Substitutions in a minibinder against a SPRY-associated domain-containing protein

The target is a SPRY-associated domain-containing protein from Characoidei, possibly just one domain of it.

Target sequence: GQRLNWHVFLNKIGCAFSFCRLVSCNLGEKTCGSLGLVLKLENSSLKELDLSNNDLQDSGVELLSAGLKSSHCKLQILRLSGCMVTEKGCSSLASALSVNTSHLKELDLTYNHPGESGEKLLSARLEDPHCSLETLRYKEILNEKIQV

Starting binder, the first parent: SRRAAARAAIRLLKIHKKYSQKQYKKTGNELYKELIEILDEFIAAAEAYKKSETPETRKRAERLLKRLQKHVKKLQ

Here is the predicted structure of the unmutated complex.
């Protein structure tokens, strides 16, 4: 019989790398699906995820958002800077933040394309006293960028 | 499902190997070189466990998971 199962392995692997940055790792939709599954795991302990500079697009973000909606998800920090996210992806993230089990405190969407509708939906979450979100970044447009 | 979890676990190991390779190239930190070696062994063990879920393949995968956990703490 199998005493150890793959969900235990997946959780422990995810936890081992919970603070590793997966920045610029050429990640796509399949990886977002895998991370979404980690977020859904019973006893999930993943609290911080930085996927910046990966071409995830709205489809990848939608898969992550499904994981964020899980009552088991404990994620507090999500960084998606430069991930080709548009209004559609922002709508999915806003929907995930509206569930009563969300623990997310920080969302970074700088260097994406949220549009007015995406900005409005996400800013509403920041202003909602019943929402956990405390920090929302999205206005790192080129003319506001700090040059070194 | 169990098969989806297996695929996800192996995918995450491979992604972390790619990340560790980039960090080793960037910094020269030998801890990342050691991590890459552990990840190579663990990926192979995880694939073997996925293909044939015997007590032997399970125990090897468990040992490599423990090695990975200990090594990652050195990088924190």
């Amino acid at each position: 019989g199998q005493r150890l199962n793959w969900h235990v392995f997946l959780n422990k692997i995810g936890c081992a790398f919970s603070f590793c940055r997966l920045v610029s790792c050429n990640l796509g939709e399949k990886t977002c699906g895998s991370l979404g599954l980690v977020l859904k795991l019973e006893n999930s302990s993943l609290k911080e995820l930085d996927l910046s500079n990966n071409d995830l697009q709205d489809s990848g973000v939608e898969l992550l958002s499904a994981g964020l909606k899980s009552s088991h998800c404990k994620l507090q920090i999500l960084r998606l800077s430069g991930c080709m996210v548009t209004e559609k992806g922002c709508s999915s993230l806003a929907s995930a933040l509206s569930v009563n089990t969300s623990h997310l405190k920080e969302l970074d969407l700088t260097y994406n394309h949220p549009g007015e509708s995406g900005e409005k939906l996400l800013s509403a979450r920041l202003e909602d006293p019943h929402c956990s979100l405390e920090t929302l970044r999205y206005k790192e447009i080129l003319n506001e960028k700090i040059q070194v | 499902s169990r098969r989806a979890a297996a695929r996800a676990a192996i995918r995450l190991l491979k992604i972390h190997k790619k990340y560790s390779q980039k960090q080793y190239k960037k910094t020269g930190n030998e801890l990342y070189k050691e991590l890459i070696e552990i990840l190579d062994e663990f990926i192979a063990a995880a694939e073997a466990y996925k293909k044939s879920e015997t007590p032997e393949t399970r125990k090897r995968a468990e040992r490599l998971l423990k090695r990975l956990q200990k090594h990652v703490k050195k990088l924190q």

Nothing here is measured: all structures and outcomes are computed predictions.

Q: Binder K18, in helix 1, hydrogen-bonds to the backbone of target C25, and L65, in helix 3, rests on target F9 and K12. How do K to Q at position 18 and L to I at position 65 affect the favourability of binding?

A: It is predicted to be about the same, so the parent stays. Q18 keeps the hydrogen bond, and I65 trades target F9 for I13, plausibly an even exchange.

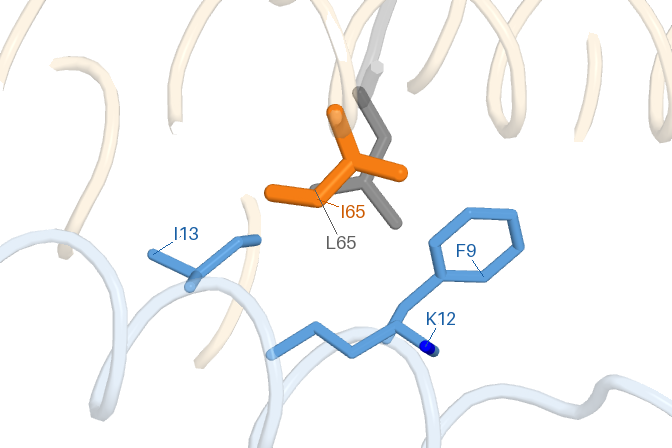
L to I at position 65 by target F9, K12 and I13, with the old side chain gray, the new one orange and target residues blue. Here and below, any dashes link polar atoms that lie close in one sampled model; the description keeps to bonds found in a majority of the models.

Q: Binder L13 touches target I13, and A46, in helix 2, touches target W6. Will the target be bound less tightly after L to I at position 13 and A to F at position 46?

A: Yes, far less tightly, the prediction says. No reliable complex emerges. A phenyl ring may crowd target W6, or isoleucine's early branch may fit poorly.

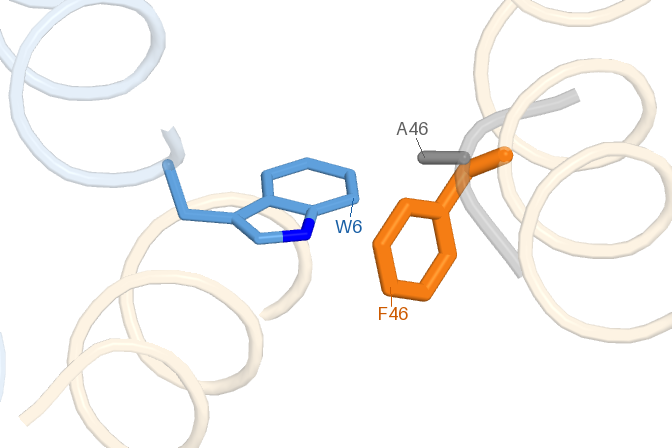
A to F at position 46, with target W6.

Q: Binder A6 lies against target W6, and K22 hydrogen-bonds to the backbone of target S24. Do A to L at position 6 and K to N at position 22 improve binding, or are they a liability?

A: They are a large predicted liability, leaving the binder's placement uncertain. Asparagine may be too short to reach target S24, but either substitution could be responsible.

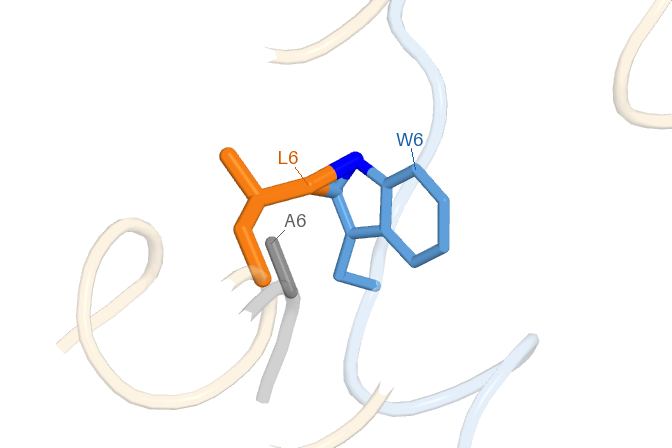
A to L at position 6, with target W6.

Q: Return to binder K18, bonded to target C25, and L65, on target F9 and K12. Is the effect on affinity of K to L at position 18 and L to E at position 65 positive, negative or null?

A: Negative, as modelled. L18 cannot hydrogen-bond through its side chain and has no stable contact, while E65 keeps only target K12. A carboxylate probably suits the neighbourhood of target F9 poorly.

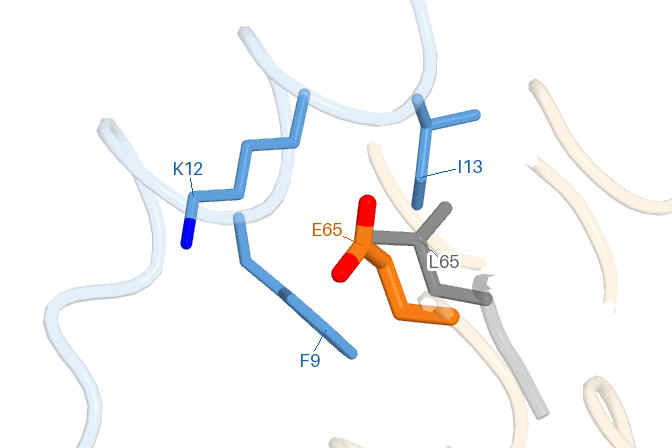
L to E at position 65, with target F9, K12 and I13.

Q: In binder helix 2, L39 grazes target F17, while Y49 lies on target W6 and F9 and hydrogen-bonds to the L4 backbone. Which binds more strongly, the parent or a variant with L to F at position 39 and Y to R at position 49?

A: The parent, by a wide predicted margin. The variant finds no dependable pose, perhaps because arginine cannot replace a ring among aromatic neighbours.

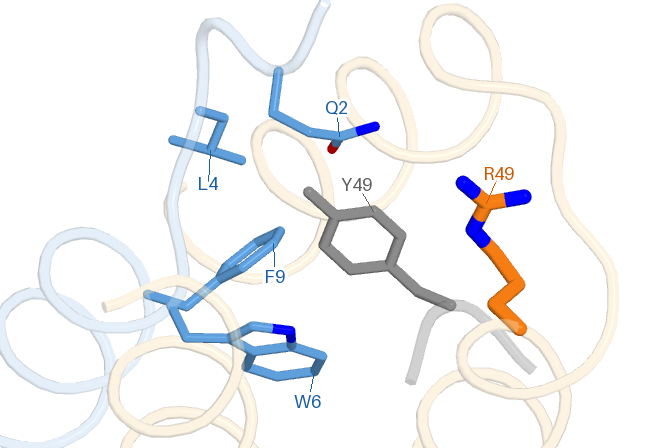
Y to R at position 49, laid onto the parent's pose, with target Q2, L4, W6 and F9.

Q: Binder A6 and K50 both touch target W6. What happens to the favourability of binding with A to L at position 6 and K to M at position 50?

A: It drops sharply in the prediction, with no trustworthy pose. Binder L6 has now appeared in both this variant and an earlier heavy loss, which casts suspicion on it without isolating it.

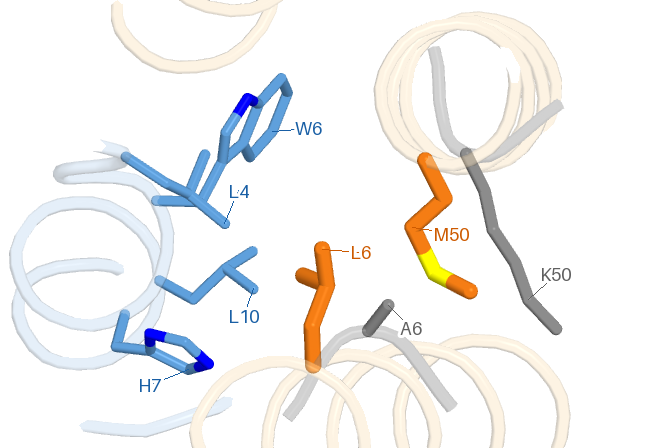
A to L at position 6 and K to M at position 50, with target L4, W6, H7 and L10.

Q: Binder K50 touches target W6, and E62, in helix 3, lies along target L4 and F9. Does binding loosen after K to M at position 50 and E to D at position 62?

A: Yes, it is predicted to loosen. M50 still touches target W6, but D62 only brushes F9, and binder K18 loses its hydrogen bond. Aspartate's shorter reach is a plausible cause.

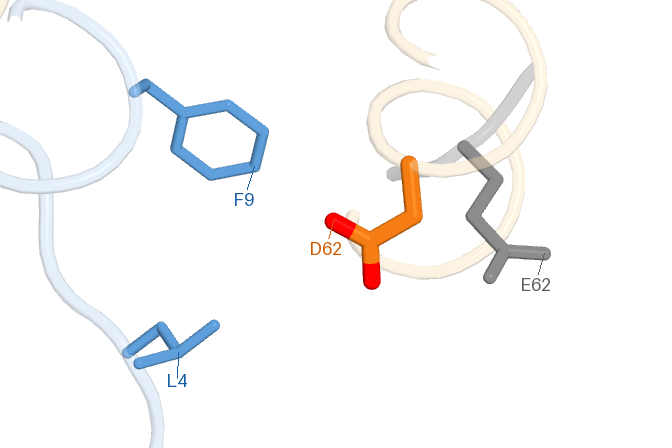
E to D at position 62, with target L4 and F9.

Q: Binder L13, in helix 1, meets target I13. Is L to F at position 13 an improvement or a liability?

A: A severe predicted liability, with no credible pose. This substitution stands alone, so being hydrophobic is evidently not enough here; the ring is probably too bulky.

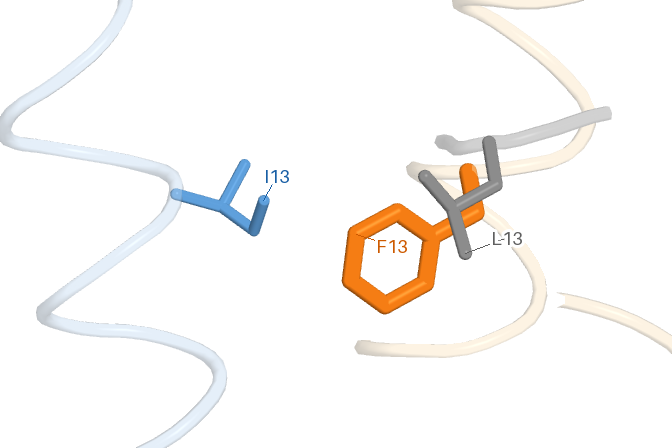
L to F at position 13, with target I13.

Q: Binder L12 sits on target L35, and Y19 covers target R21, L22 and C25. Do L to N at position 12 and Y to E at position 19 have a positive, negative or null effect on affinity?

A: Strongly negative, by prediction, and the pose becomes uncertain. Both put polar groups against largely nonpolar surface, which likely costs hydrophobic burial.

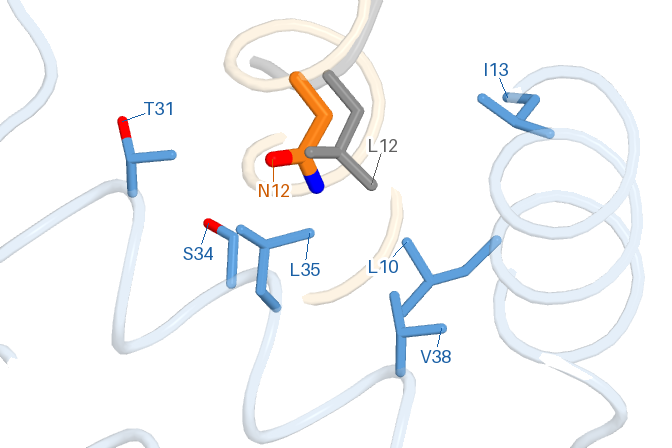
L to N at position 12, laid onto the parent's pose, with target L10, I13, T31, S34, L35 and V38.

Q: Binder A5 rests on target W6 and H7. Which holds the target more strongly, the parent or the variant with A to G at position 5?

A: Neither; they look equivalent in the prediction, and the parent stays. G5 hardly reaches those residues, and the pose shifts. New contacts, including binder R11's hydrogen bond to the target V23 backbone, may offset those lost.

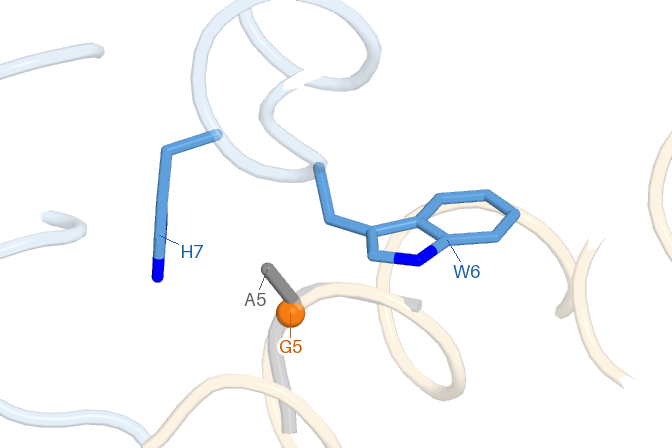
A to G at position 5, with the old binder laid onto the new pose, beside target W6 and H7.

Q: Binder L13 contacts target I13, while R58 touches target L4 and sits near the like charge of R3. How does the favourability of binding respond to L to K at position 13 and R to K at position 58?

A: It is computed to fall steeply, and no convincing complex forms. Burying a charge against target I13 is the likelier cause, since position 58 keeps its charge.

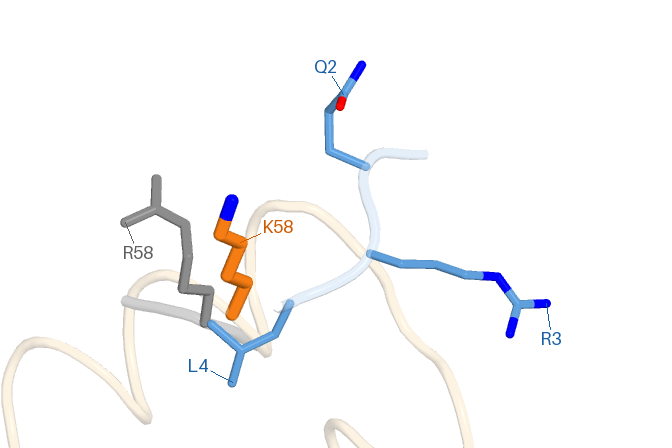
R to K at position 58, with target Q2, R3 and L4.

Q: Binder A6 touches target W6, and F42, in helix 2, touches target F9 and I13. Is the target held less tightly after A to R at position 6 and F to M at position 42?

A: No, more tightly, as predicted, and this variant becomes the parent. R6 lies on target W6, and M42 keeps F9. Binder R2 gains a hydrogen bond to the target L4 backbone, while binder K50 and E53 let go of W6. Arginine's flat, charged tip may suit tryptophan, so size alone cannot explain the leucine variants, though credit here may also belong to M42.

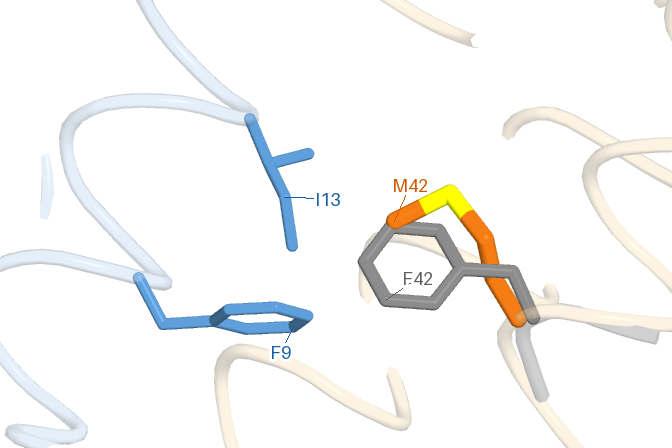
F to M at position 42, with target F9 and I13.

Q: Binder Y19 lies over target R21, L22 and C25. Does Y to M at position 19 help binding or hinder it?

A: It is predicted to hinder. M19 turns to target F17, F19 and C20, and binder K22 loses its bond to target S24. The tyrosine ring may help seat this end of helix 1 on the target loop.

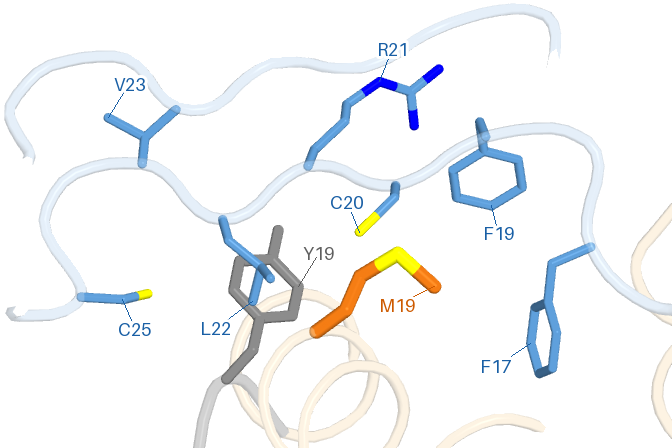
Y to M at position 19, with target F17, F19, C20, R21, L22, V23 and C25.

Q: Binder I15 touches target L22, L27 and T31, and H16 touches target F17. Is the effect on affinity of I to V at position 15 and H to F at position 16 positive, negative or null?

A: Positive in the prediction, and both carry forward. V15 adds target F17, F16 spans target A16, F17 and C20, and binder L12 also reaches F17. Fuller hydrophobic burial probably outweighs the hydrogen bonds that binder R11 and K18 lose, though neither substitution is tested alone.

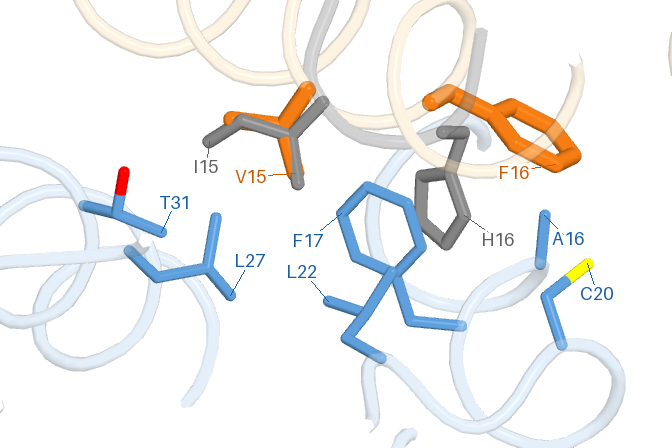
I to V at position 15 and H to F at position 16, with target A16, F17, C20, L22, L27 and T31.

Q: Binder A8 fits against target L10 and S34, while Y49 touches target L4 and W6 and hydrogen-bonds to the L4 backbone. Rank the parent against A to L at position 8 with Y to F at position 49: which binds more strongly?

A: The parent is predicted to be far stronger, and the variant has no reliable placement. Leucine may overfill a tight space, and phenylalanine lacks the bonding hydroxyl; either could matter.

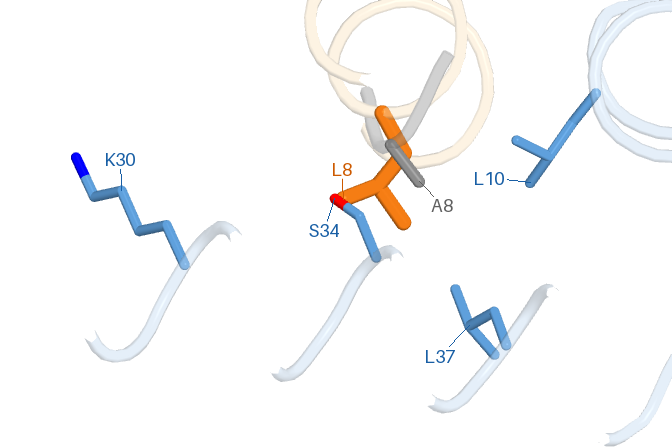
A to L at position 8, with target L10, K30, S34 and L37.

Q: Binder R58 now lies along target Q2, R3 and L4, hydrogen-bonding to the Q2 backbone. How does R to G at position 58 affect the favourability of binding?

A: It is essentially unaffected in the prediction, and the parent is kept. G58 merely skims target L4, and binder R2 loses its bond there. These contacts at the target's terminus may add little, or relief from repulsion by target R3 may compensate.

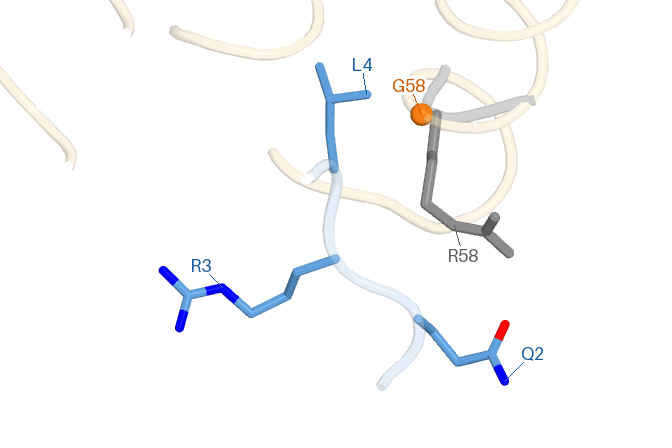
R to G at position 58, with target Q2, R3 and L4.

Q: Binder S1 grazes target H7, and K22 bonds to the target S24 backbone. Will binding be looser after S to H at position 1 and K to G at position 22?

A: Yes, much looser, as computed. H1 still only grazes target H7, while G22 has no lasting contact. Losing the lysine's bond, and adding helix-weakening glycine, is the likelier explanation.

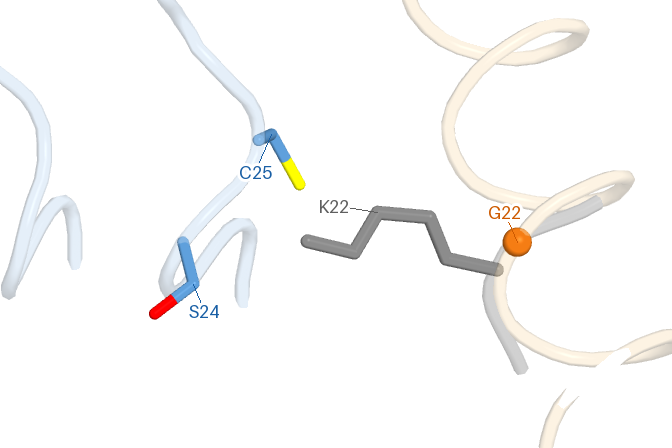
K to G at position 22, with target S24 and C25.

Q: Binder R11 touches target K30 despite their like charges, and K22 bonds to target S24. Are R to K at position 11 and K to M at position 22 an improvement or a liability?

A: A large predicted liability. K11 scarcely meets target K30 and S34, and M22 rests on target L22 and C25 without the hydrogen bond. Binder L12 also leaves target F17. Every replacement of binder K22 accompanies a heavy loss, suggesting that its bond matters, though none is tested alone.

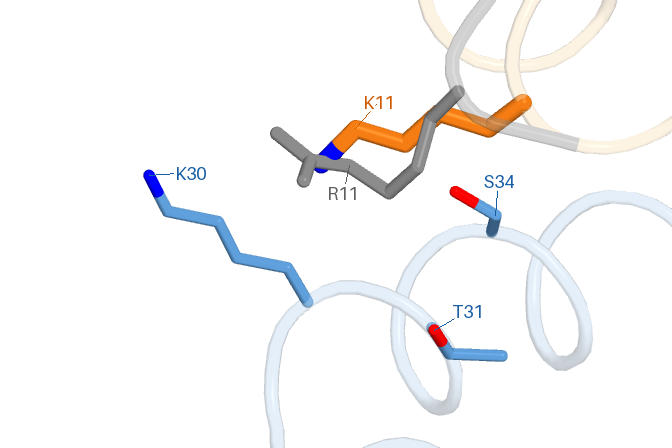
R to K at position 11, with target K30, T31 and S34.

Q: Binder L65 rests on target F9 and K12. Is the effect of L to M at position 65 on affinity positive, negative or null?

A: Positive, as modelled, and the variant becomes the parent. M65 touches target F9, K12 and I13, and binder E62 moves from target L4 to F9. Flexible, unbranched methionine seems to span a patch that leucine, isoleucine and glutamate each cover only partly.

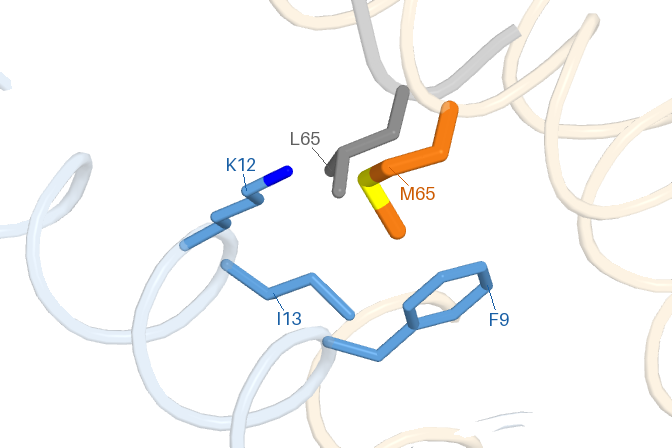
L to M at position 65, with target F9, K12 and I13.

This is the best design overall, carrying R6, V15, F16, M42 and M65, and it is predicted to bind far better than the start.

Final sequence: SRRAARRAAIRLLKVFKKYSQKQYKKTGNELYKELIEILDEMIAAAEAYKKSETPETRKRAERLMKRLQKHVKKLQ

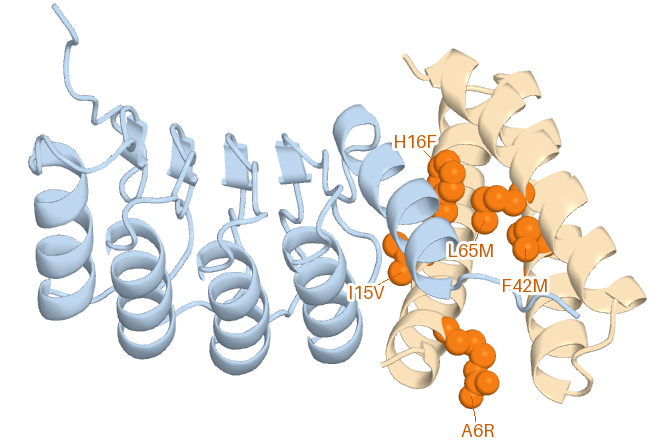
The whole final complex, with the target pale blue, the binder pale orange and side chains that differ from the start as orange spheres.

The predictions favor close-fitting nonpolar cover of the target's helical surface. On the binder, that means leucine at 13 against target I13, methionine at 65 across F9, K12 and I13, and leucine at 12 with the V15 and F16 pair around target F17. Binder R6 on target W6 and M42 on target F9 are favored as a pair. At the edges, the predictions favor binder Y19 over the target loop, and K22 and Y49 for their hydrogen bonds to the target backbone. Binder positions 5 and 58 tolerate glycine.

The clearest things to avoid are phenylalanine at binder position 13 and methionine at 19. Paired substitutions also argue, less firmly, against bulk at 8 and 46, leucine at 6, a shorter acid at 62, and polar or charged groups at 12, 13 and 65.